Editing a nanobody against a RelE/ParE family toxin

The target is a type II toxin-antitoxin system toxin of the RelE/ParE family, from Parabacteroides johnsonii; the sequence shown may be one domain of it.

Target sequence: MVEVNSIRWKDGALDDLTTIAQWYSNDDRPQVAEKIVAEILHSIDLLMTNPCMGRVDILLSDDTMRYRSFVAHPYYKIIYYTDDTNHVVHIMAIWDCRRDIASMKDLLSR

Starting nanobody, the first baseline: EVQLVESGGGLVQAGGSLRLSCVASGITISRDILAWYRQPPGNERDWVATIFLDITKYADSVKGRFTVSRDNAKNTLYLQMNSLEPEDTATYYCWDQSNDIWGQGTLVTVSS

Modelled complex:
């Protein structure tokens, strides 16, 4: 069997993606929602075989958790954690790059 | 207690059609990121299609021939496969990416 990482979405991260899709659809721009969601999902697919392609986020990480981030769209990045023992990539948040770091730390603790 | 169960596979002649079903129990899949994968004999598992909300994506090899859909009332994911080719022969798996749950697969064999 080929060693491919599984993807596991934290409930909050799925809510983030749903909120993004609904924001553009509710703003009468469903085609923008489609493109952005497709770009994010494409990036997630790449993480299955390249879990370390996102950079370690020093500002989010500490002794207990090493978070990585990957910019999937100019406005959105994927915040994730790798479980190398079980070959799982945990999608923790889809973050709006324009928000401050303190807000992101609070989101990750949810 | 959470399961995905695929059905609808079988032997079909090239050019034919099949509809695969993936029934979920123990969870509601209406808002999940759902996908179909396939594993040809002796090969690696390949992505086929993904659906999230009303957004669908397809591998280039199946675009125009396969359609992924969901029936929320039946908690079921579908893959309509038309114009089947021998290269489509594989075990087809459904995947709830949101919960990281795989089905056990259903075999599709396309004869020339």
């Amino acid at each position: 069997m080929v060693e491919v990482n599984s993807i596991r979405w934290k409930d909050g991260a799925l809510d983030d993606l749903t909120t993004i899709a609904q924001w553009y659809s509710n703003d009468d721009r469903p085609q923008v929602a489609e493109k952005i969601v497709a770009e994010i999902l494409h990036s997630i697919d790449l993480l299955m075989t390249n879990p370390c392609m996102g950079r370690v986020d020093i500002l989010l990480s500490d002794d207990t958790m090493r978070y990585r981030s990957f910019v999937a769209h100019p406005y959105y990045k994927i915040i994730y954690y790798t479980d190398d023992t079980n070959h799982v990539v945990h999608i923790m948040a889809i973050w709006d790059c324009r928000r401050d770091i303190a807000s992101m730390k609070d989101l990750l603790s949810r | 207690e959470v399961q995905l169960v695929e059905s609808g596979g079988g032997l079909v002649q090239a050019g034919g059609s099949l509809r695969l079903s993936c029934v979920a129990s123990g969870i509601t899949i209406s808002r999940d990121i759902l996908a179909w994968y396939r594993q040809p004999p002796g090969n690696e598992r390949d992505w086929v299609a993904t659906i999230f909300l009303d957004i669908t994506k397809y591998a280039d090899s199946v675009k125009g021939r396969f359609t992924v859909s969901r029936d929320n009332a039946k908690n079921t994911l579908y893959l309509q496969m038309n114009s089947l080719e021998p290269e489509d022969t594989a075990t087809y798996y459904c995947w709830d990416q949101s919960n990281d749950i795989w089905g056990q697969g259903t075999l599709v064999t396309v004869s020339s």

Every structure and every outcome below is computed, judged from the predicted binding interface rather than measured in a lab, and residues are numbered sequentially along each chain shown.

Assume I29->L/I33->P/D100->N were introduced into the nanobody. I29 and I33 are in CDR1 and D100 is in CDR3. I29 has no lasting contact with the target, I33 sits against the target's W9, L14, L17 and L41, and D100 pairs with the target's R8 while also resting on I7. Is binding predicted to drop? Yes, by a large margin, and the baseline stays as it was. The model no longer places the binder dependably, so there are no new contacts to read. Losing the D100 charge opposite R8 may contribute, but the three replacements can't be separated.

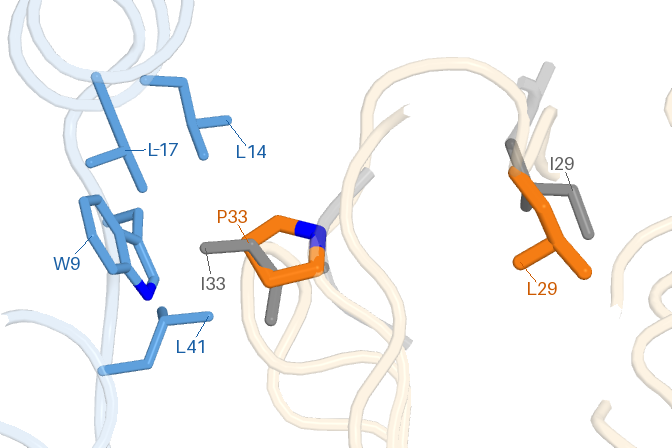
Close-up of I33->P and I29->L, with the old side chains in gray, the new ones in orange and the target's W9, L14, L17 and L41 in blue. In every panel, a dashed line is a polar contact in that particular model; the text counts only contacts that most of the models share.

Is the F52->W/D100->H variant predicted to be a stronger or weaker binder than the baseline? F52, in CDR2, lies against the target's L17, T18 and V37, and D100 again pairs with R8. Much weaker. The predicted complex loses its definite arrangement. Tryptophan is bulkier than phenylalanine and histidine lacks aspartate's negative charge, so either replacement could be at fault.

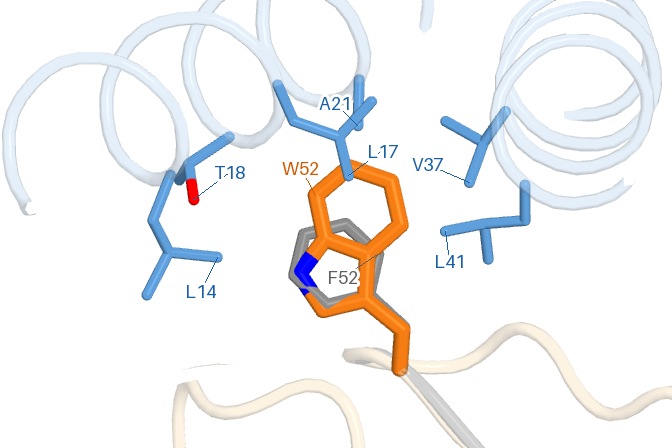
Close-up of F52->W, laid onto the earlier design's pose, with the target's L14, L17, T18, A21, V37 and L41.

Consider F52->Y/L53->M/S98->A: favourable or unfavourable for predicted binding? F52 has the contacts just described, L53 grazes the target's A21, and S98 in CDR3 lightly meets W9 and L14. Strongly unfavourable. No trustworthy pose comes back. Tyrosine keeps the ring but brings a polar hydroxyl to a mostly greasy patch, which is one possible reason among three changes.

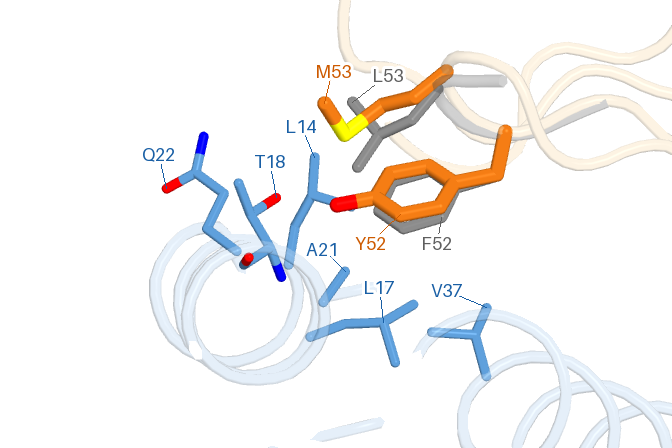
Close-up of F52->Y and L53->M, laid onto the earlier design's pose, with the target's L14, L17, T18, A21, Q22 and V37.

Pick the right word for the predicted binding of the F52->M/Q97->W variant: stronger or weaker? F52 still covers L17, T18 and V37, while Q97 in CDR3 rests on the target's I7. Weaker, and by a lot. The placement is again unreliable. Methionine is hydrophobic but has no aromatic ring, and tryptophan is far larger than glutamine; the pair doesn't show which matters.

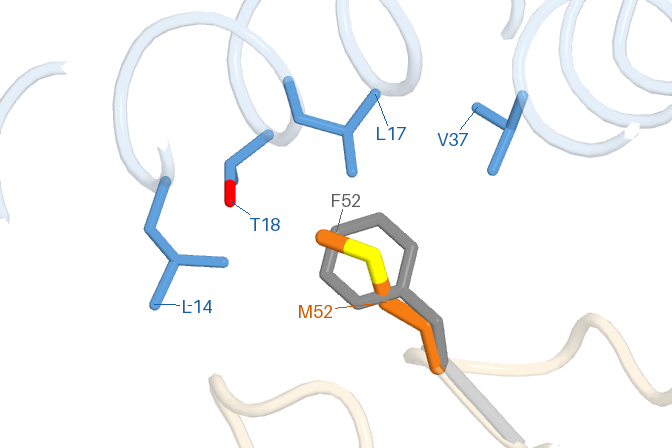
Close-up of F52->M, laid onto the earlier design's pose, with the target's L14, L17, T18 and V37.

What verdict would you give F52->I/D100->E? The first replacement trades the aromatic ring over L17, T18 and V37 for a smaller branched chain; the second keeps the negative charge facing R8 on a longer side chain. Unfavourable: predicted binding falls sharply, with no settled pose. Since glutamate preserves the charge, charge alone can't account for the result, and the lost ring is a reasonable suspect, though not a proven one.

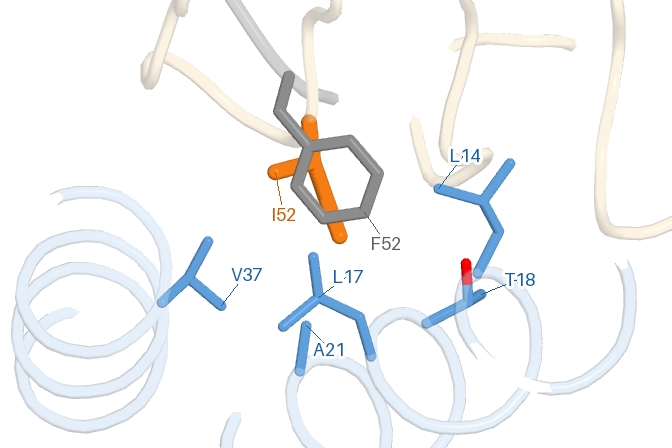
Close-up of F52->I, with the target's L14, L17, T18, A21 and V37.

Assume R31->L were introduced by itself. R31, in CDR1, forms a salt bridge with the target's D15. Is binding predicted to drop? Yes, steeply, and the model can't settle on a binding arrangement. Here a single replacement carries the whole effect. Leucine has no charge to offer D15, which is the likeliest explanation.

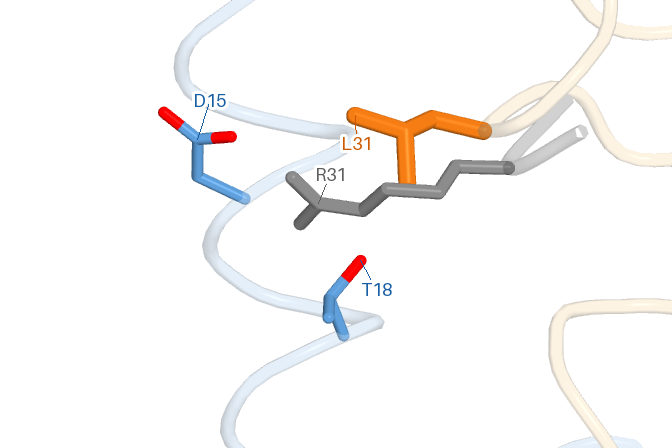
Close-up of R31->L, with the target's D15 and T18.

Is the D54->G variant predicted to be a stronger or weaker binder than the baseline? D54, in CDR2, has no lasting contact with the target. Neither; the two are about on par, and the baseline is kept. G54 makes no lasting contact either, which fits a flat result. Yet R31 loses its salt bridge with D15 in this model, a hint that the bridge's absence needn't sink a design by itself.

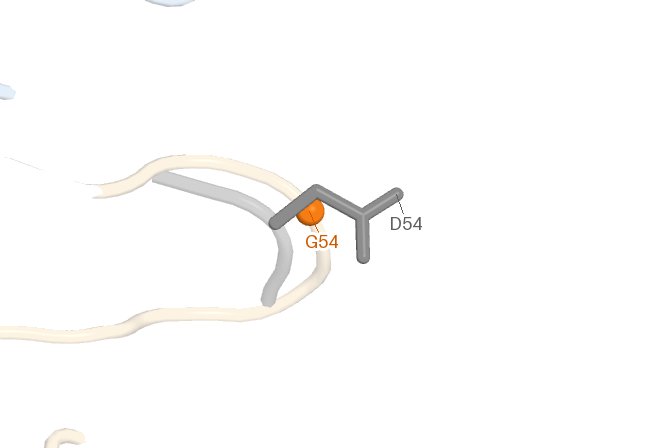
Close-up of D54->G, where no target residue is close enough to be drawn.

Now S98->E, alone. S98 only brushes the target's W9 and L14. Is the replacement favourable or unfavourable for predicted binding? Clearly unfavourable, with a large loss and no dependable pose. A bigger, negatively charged side chain probably suits these two hydrophobic neighbours poorly.

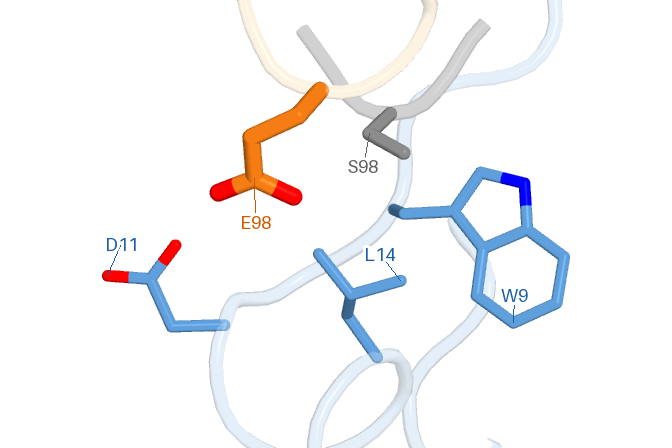
Close-up of S98->E, with the target's W9, D11 and L14.

Stronger or weaker: which word fits the predicted binding of the I33->M variant? I33 nestles among W9, L14, L17 and L41 of the target. Weaker, by a wide margin, and the pose is lost. Both side chains are hydrophobic, so greasiness alone doesn't explain the fall. Methionine's longer, more flexible shape may fit less well.

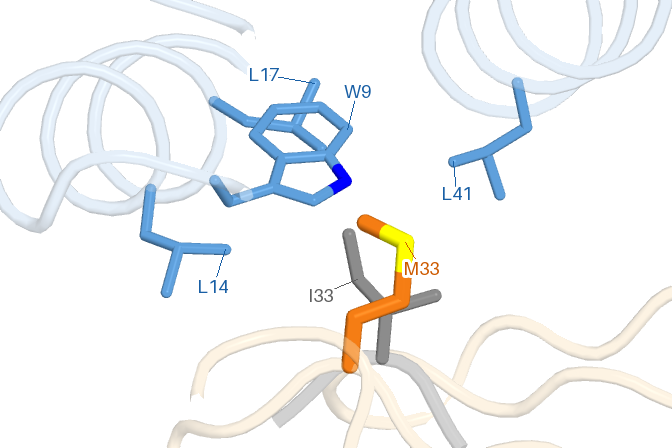
Close-up of I33->M, with the target's W9, L14, L17 and L41.

What verdict would you give R31->S/F52->I/D100->P? Together these touch the salt bridge to D15, the aromatic contact with L17, T18 and V37, and the charge pairing with R8. Unfavourable; predicted binding goes down heavily, and no convincing complex forms. Serine and proline are both uncharged, so two charge pairings are given up along with the ring. The loss can't be divided among them.

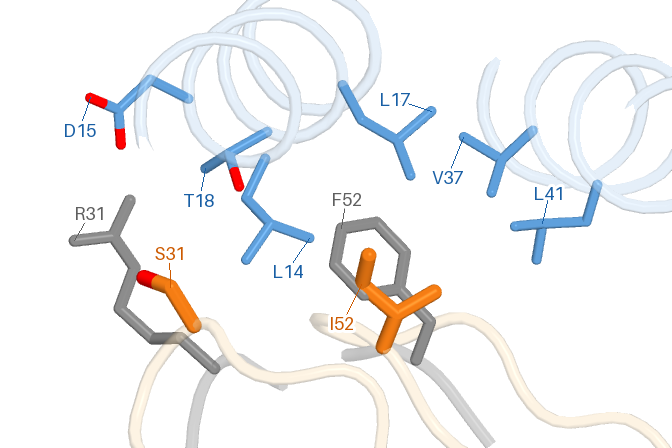
Close-up of F52->I and R31->S, with the target's L14, D15, L17, T18, V37 and L41.

Assume R31->K/S98->Y were introduced. R31 bridges to D15, and S98 lightly meets W9 and L14. Is binding predicted to drop? Yes, far below the baseline, without a usable pose. Lysine retains the positive charge, so the failure isn't simply a matter of charge at 31. Tyrosine is much larger than serine and may crowd its spot, but the pair leaves this open.

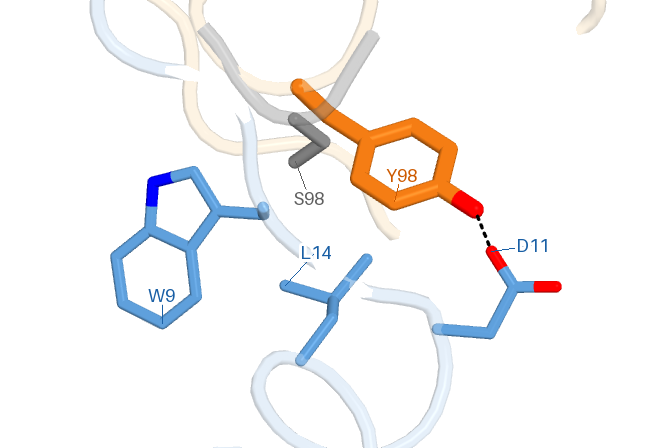
Close-up of S98->Y, with the target's W9, D11 and L14.

Is the K57->E/D100->N variant predicted to be a stronger or weaker binder than the baseline? K57, in CDR2, lies against the target's A38, and D100 has its salt bridge with R8. Stronger, so both replacements are carried forward into a new baseline. E57 still meets A38 but now sits near the target's E34, a like charge that should not help. N100 gives up the bridge to R8 and hydrogen-bonds to S6, while Q97 gains a hydrogen bond to W9. Those new polar contacts are the likelier source of the gain, though the pair was only tried together.

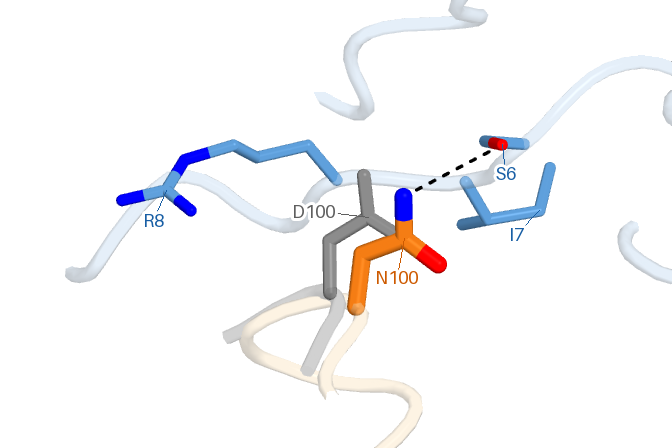
Close-up of D100->N, with the target's S6, I7 and R8.

On this new baseline, is R31->L/F52->L/L53->F favourable or unfavourable for predicted binding? R31 bridges to D15, F52 now reaches L14 as well as L17, T18 and V37, and L53 rests on T18. Unfavourable, by a large amount, and the binder's placement becomes uncertain. The charge at 31 and the ring at 52 both disappear, and the ring that appears at 53 evidently doesn't make up for them.

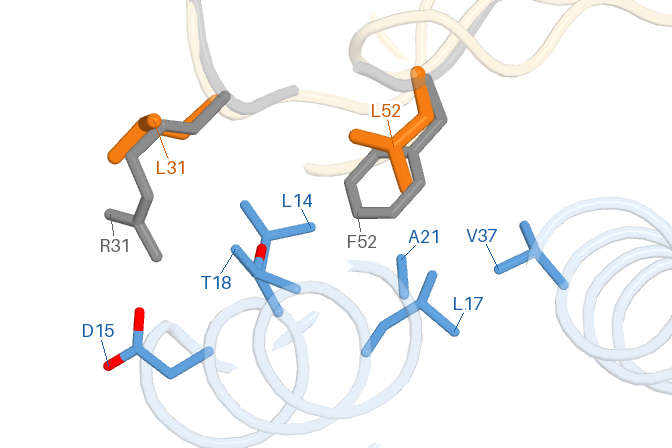
Close-up of F52->L and R31->L, laid onto the earlier design's pose, with the target's L14, D15, L17, T18, A21 and V37.

Pick the right word for the predicted binding of the L53->V variant: stronger or weaker? L53 rests on the target's T18. Weaker, though the pose survives. V53 makes no lasting contact with the target, most simply because valine is shorter than leucine.

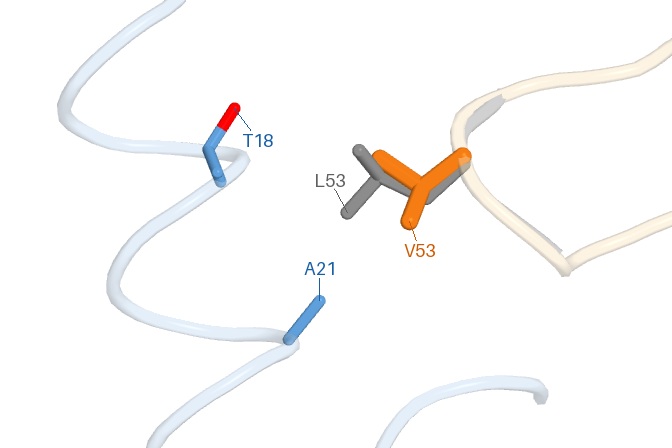
Close-up of L53->V, with the target's T18 and A21.

What verdict would you give E57->L? E57 meets A38 while sitting close to E34 of the same charge. Favourable; predicted binding goes up, and L57 joins the baseline. It keeps the contact with A38, and a backbone hydrogen bond between S98 and W9 is lost. Removing a negative charge from beside E34 is the probable benefit.

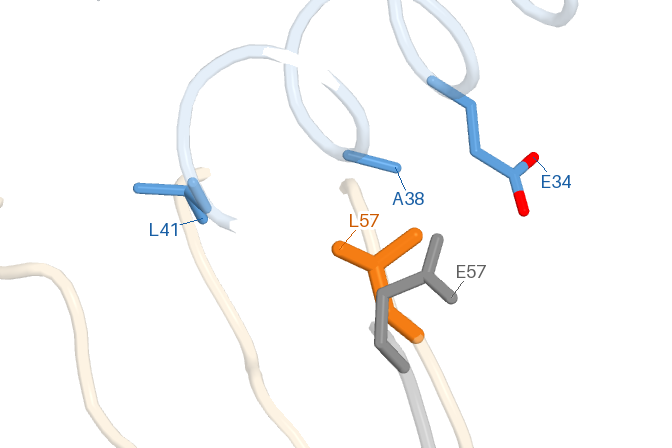
Close-up of E57->L, with the target's E34, A38 and L41.

Assume I55->M were introduced. I55, in CDR2, packs against the target's A33, E34 and V37. Is binding predicted to drop? Yes, it is. M55 keeps all three neighbours and adds A21, so the contacts don't explain the decline.

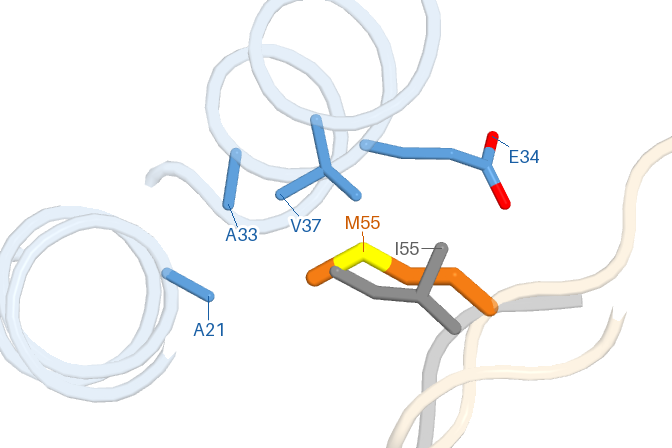
Close-up of I55->M, with the target's A21, A33, E34 and V37.

Is the R31->G/I55->R/W95->Y variant predicted to be a stronger or weaker binder than the baseline? R31 bridges to D15, I55 covers A33, E34 and V37, and W95 in CDR3 leans on the target's M48. Much weaker, with no reliable pose. Glycine removes the charge facing D15, and arginine puts a charge where a hydrophobic side chain had been; either could hurt, and the model doesn't say which does.

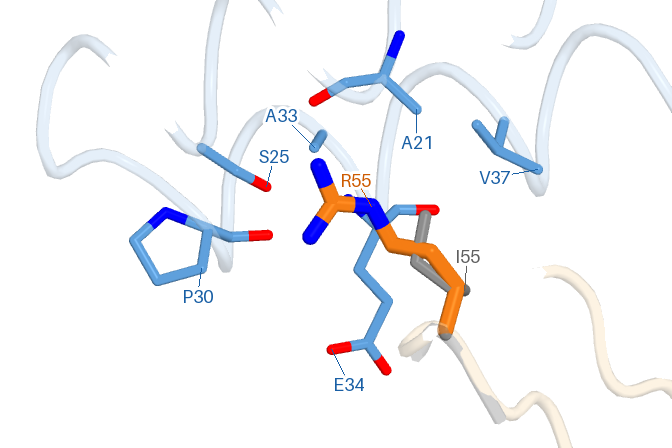
Close-up of I55->R, laid onto the earlier design's pose, with the target's A21, S25, P30, A33, E34 and V37.

S98->E returns, this time on the improved baseline, where S98 still only skims W9 and L14. Is it favourable or unfavourable for predicted binding? Unfavourable, though the pose now holds. E98 makes fuller contact with both residues, so more contact is not automatically better. A charged group against hydrophobic neighbours remains the plausible objection.

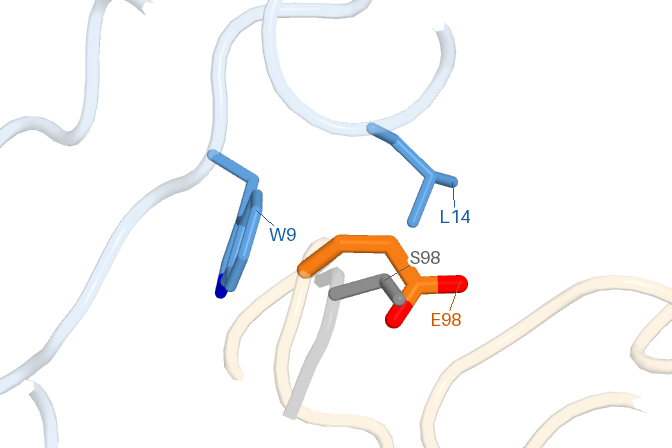
Close-up of S98->E on the improved baseline, with the target's W9 and L14.

Stronger or weaker: which describes the predicted binding of the I33->P/L53->V/D54->G variant? I33 touches W9, L14, L17 and L41, L53 rests on T18, and D54 has no lasting contact. Stronger, and all three replacements are kept. The whole pose shifts. P33 touches only L41, but V53 now meets L17, T18 and V37, R31 adds a salt bridge to D11 and contact with L14, and F52 reaches W9. In exchange, F52 leaves T18, W95 leaves M48, and Q97 loses its hydrogen bond to W9. The added charge pairing and hydrophobic contact probably outweigh these losses, but the credit belongs to the trio.

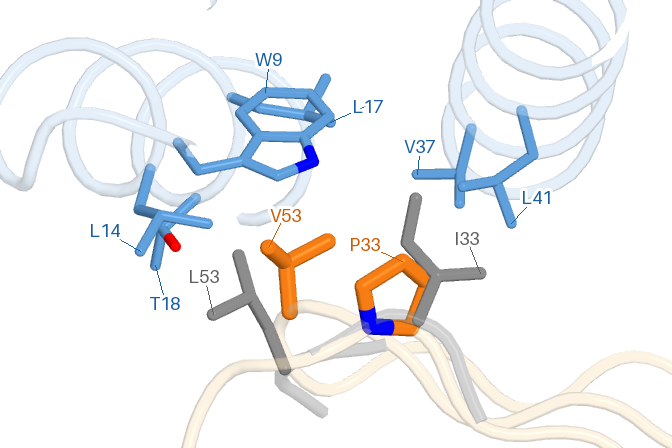
Close-up of L53->V and I33->P, with the old binder laid onto the new pose and the target's W9, L14, L17, T18, V37 and L41.

That variant is the overall best, carrying I33->P, L53->V, D54->G, K57->L and D100->N relative to the start. It is predicted to bind far better than the starting nanobody, with a confidently modelled interface.

Final sequence: EVQLVESGGGLVQAGGSLRLSCVASGITISRDPLAWYRQPPGNERDWVATIFVGITLYADSVKGRFTVSRDNAKNTLYLQMNSLEPEDTATYYCWDQSNNIWGQGTLVTVSS

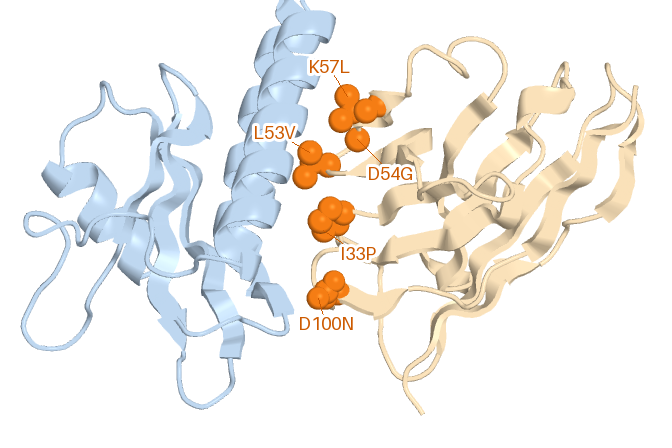
The whole final complex, with the target in pale blue, the binder in pale orange and the side chains that differ from the start as orange spheres.

What does this target want from a binder? The predictions favor arginine at 31, near the target's acidic D11 and D15. Leucine alone fails there, and lysine, serine and glycine appear only in failed combinations. They also favor phenylalanine at 52, over the greasy patch of W9, L14, L17, V37 and L41. Tryptophan, tyrosine, methionine, isoleucine and leucine all sit in failed variants, though never alone, so the case is suggestive rather than settled.

At 57, beside E34 and A38, an uncharged hydrophobic side chain looks best, and leucine clearly beats glutamate. At 55, isoleucine is favored over methionine. At 98, a small serine is the safe choice: glutamate loses on both baselines. Asparagine at 100 belongs to the best design, but it also appears in a failed one, so its value seems to depend on its partners.

Context matters most at 33 and 53. Proline at 33 appears in both a failed and a successful combination, while methionine fails alone; valine at 53 hurts alone yet serves well in the shifted pose. Glycine at 54 is neutral by itself. The predictions favor avoiding negative charge near E34 or against W9 and L14, and retesting a replacement whenever its surroundings change.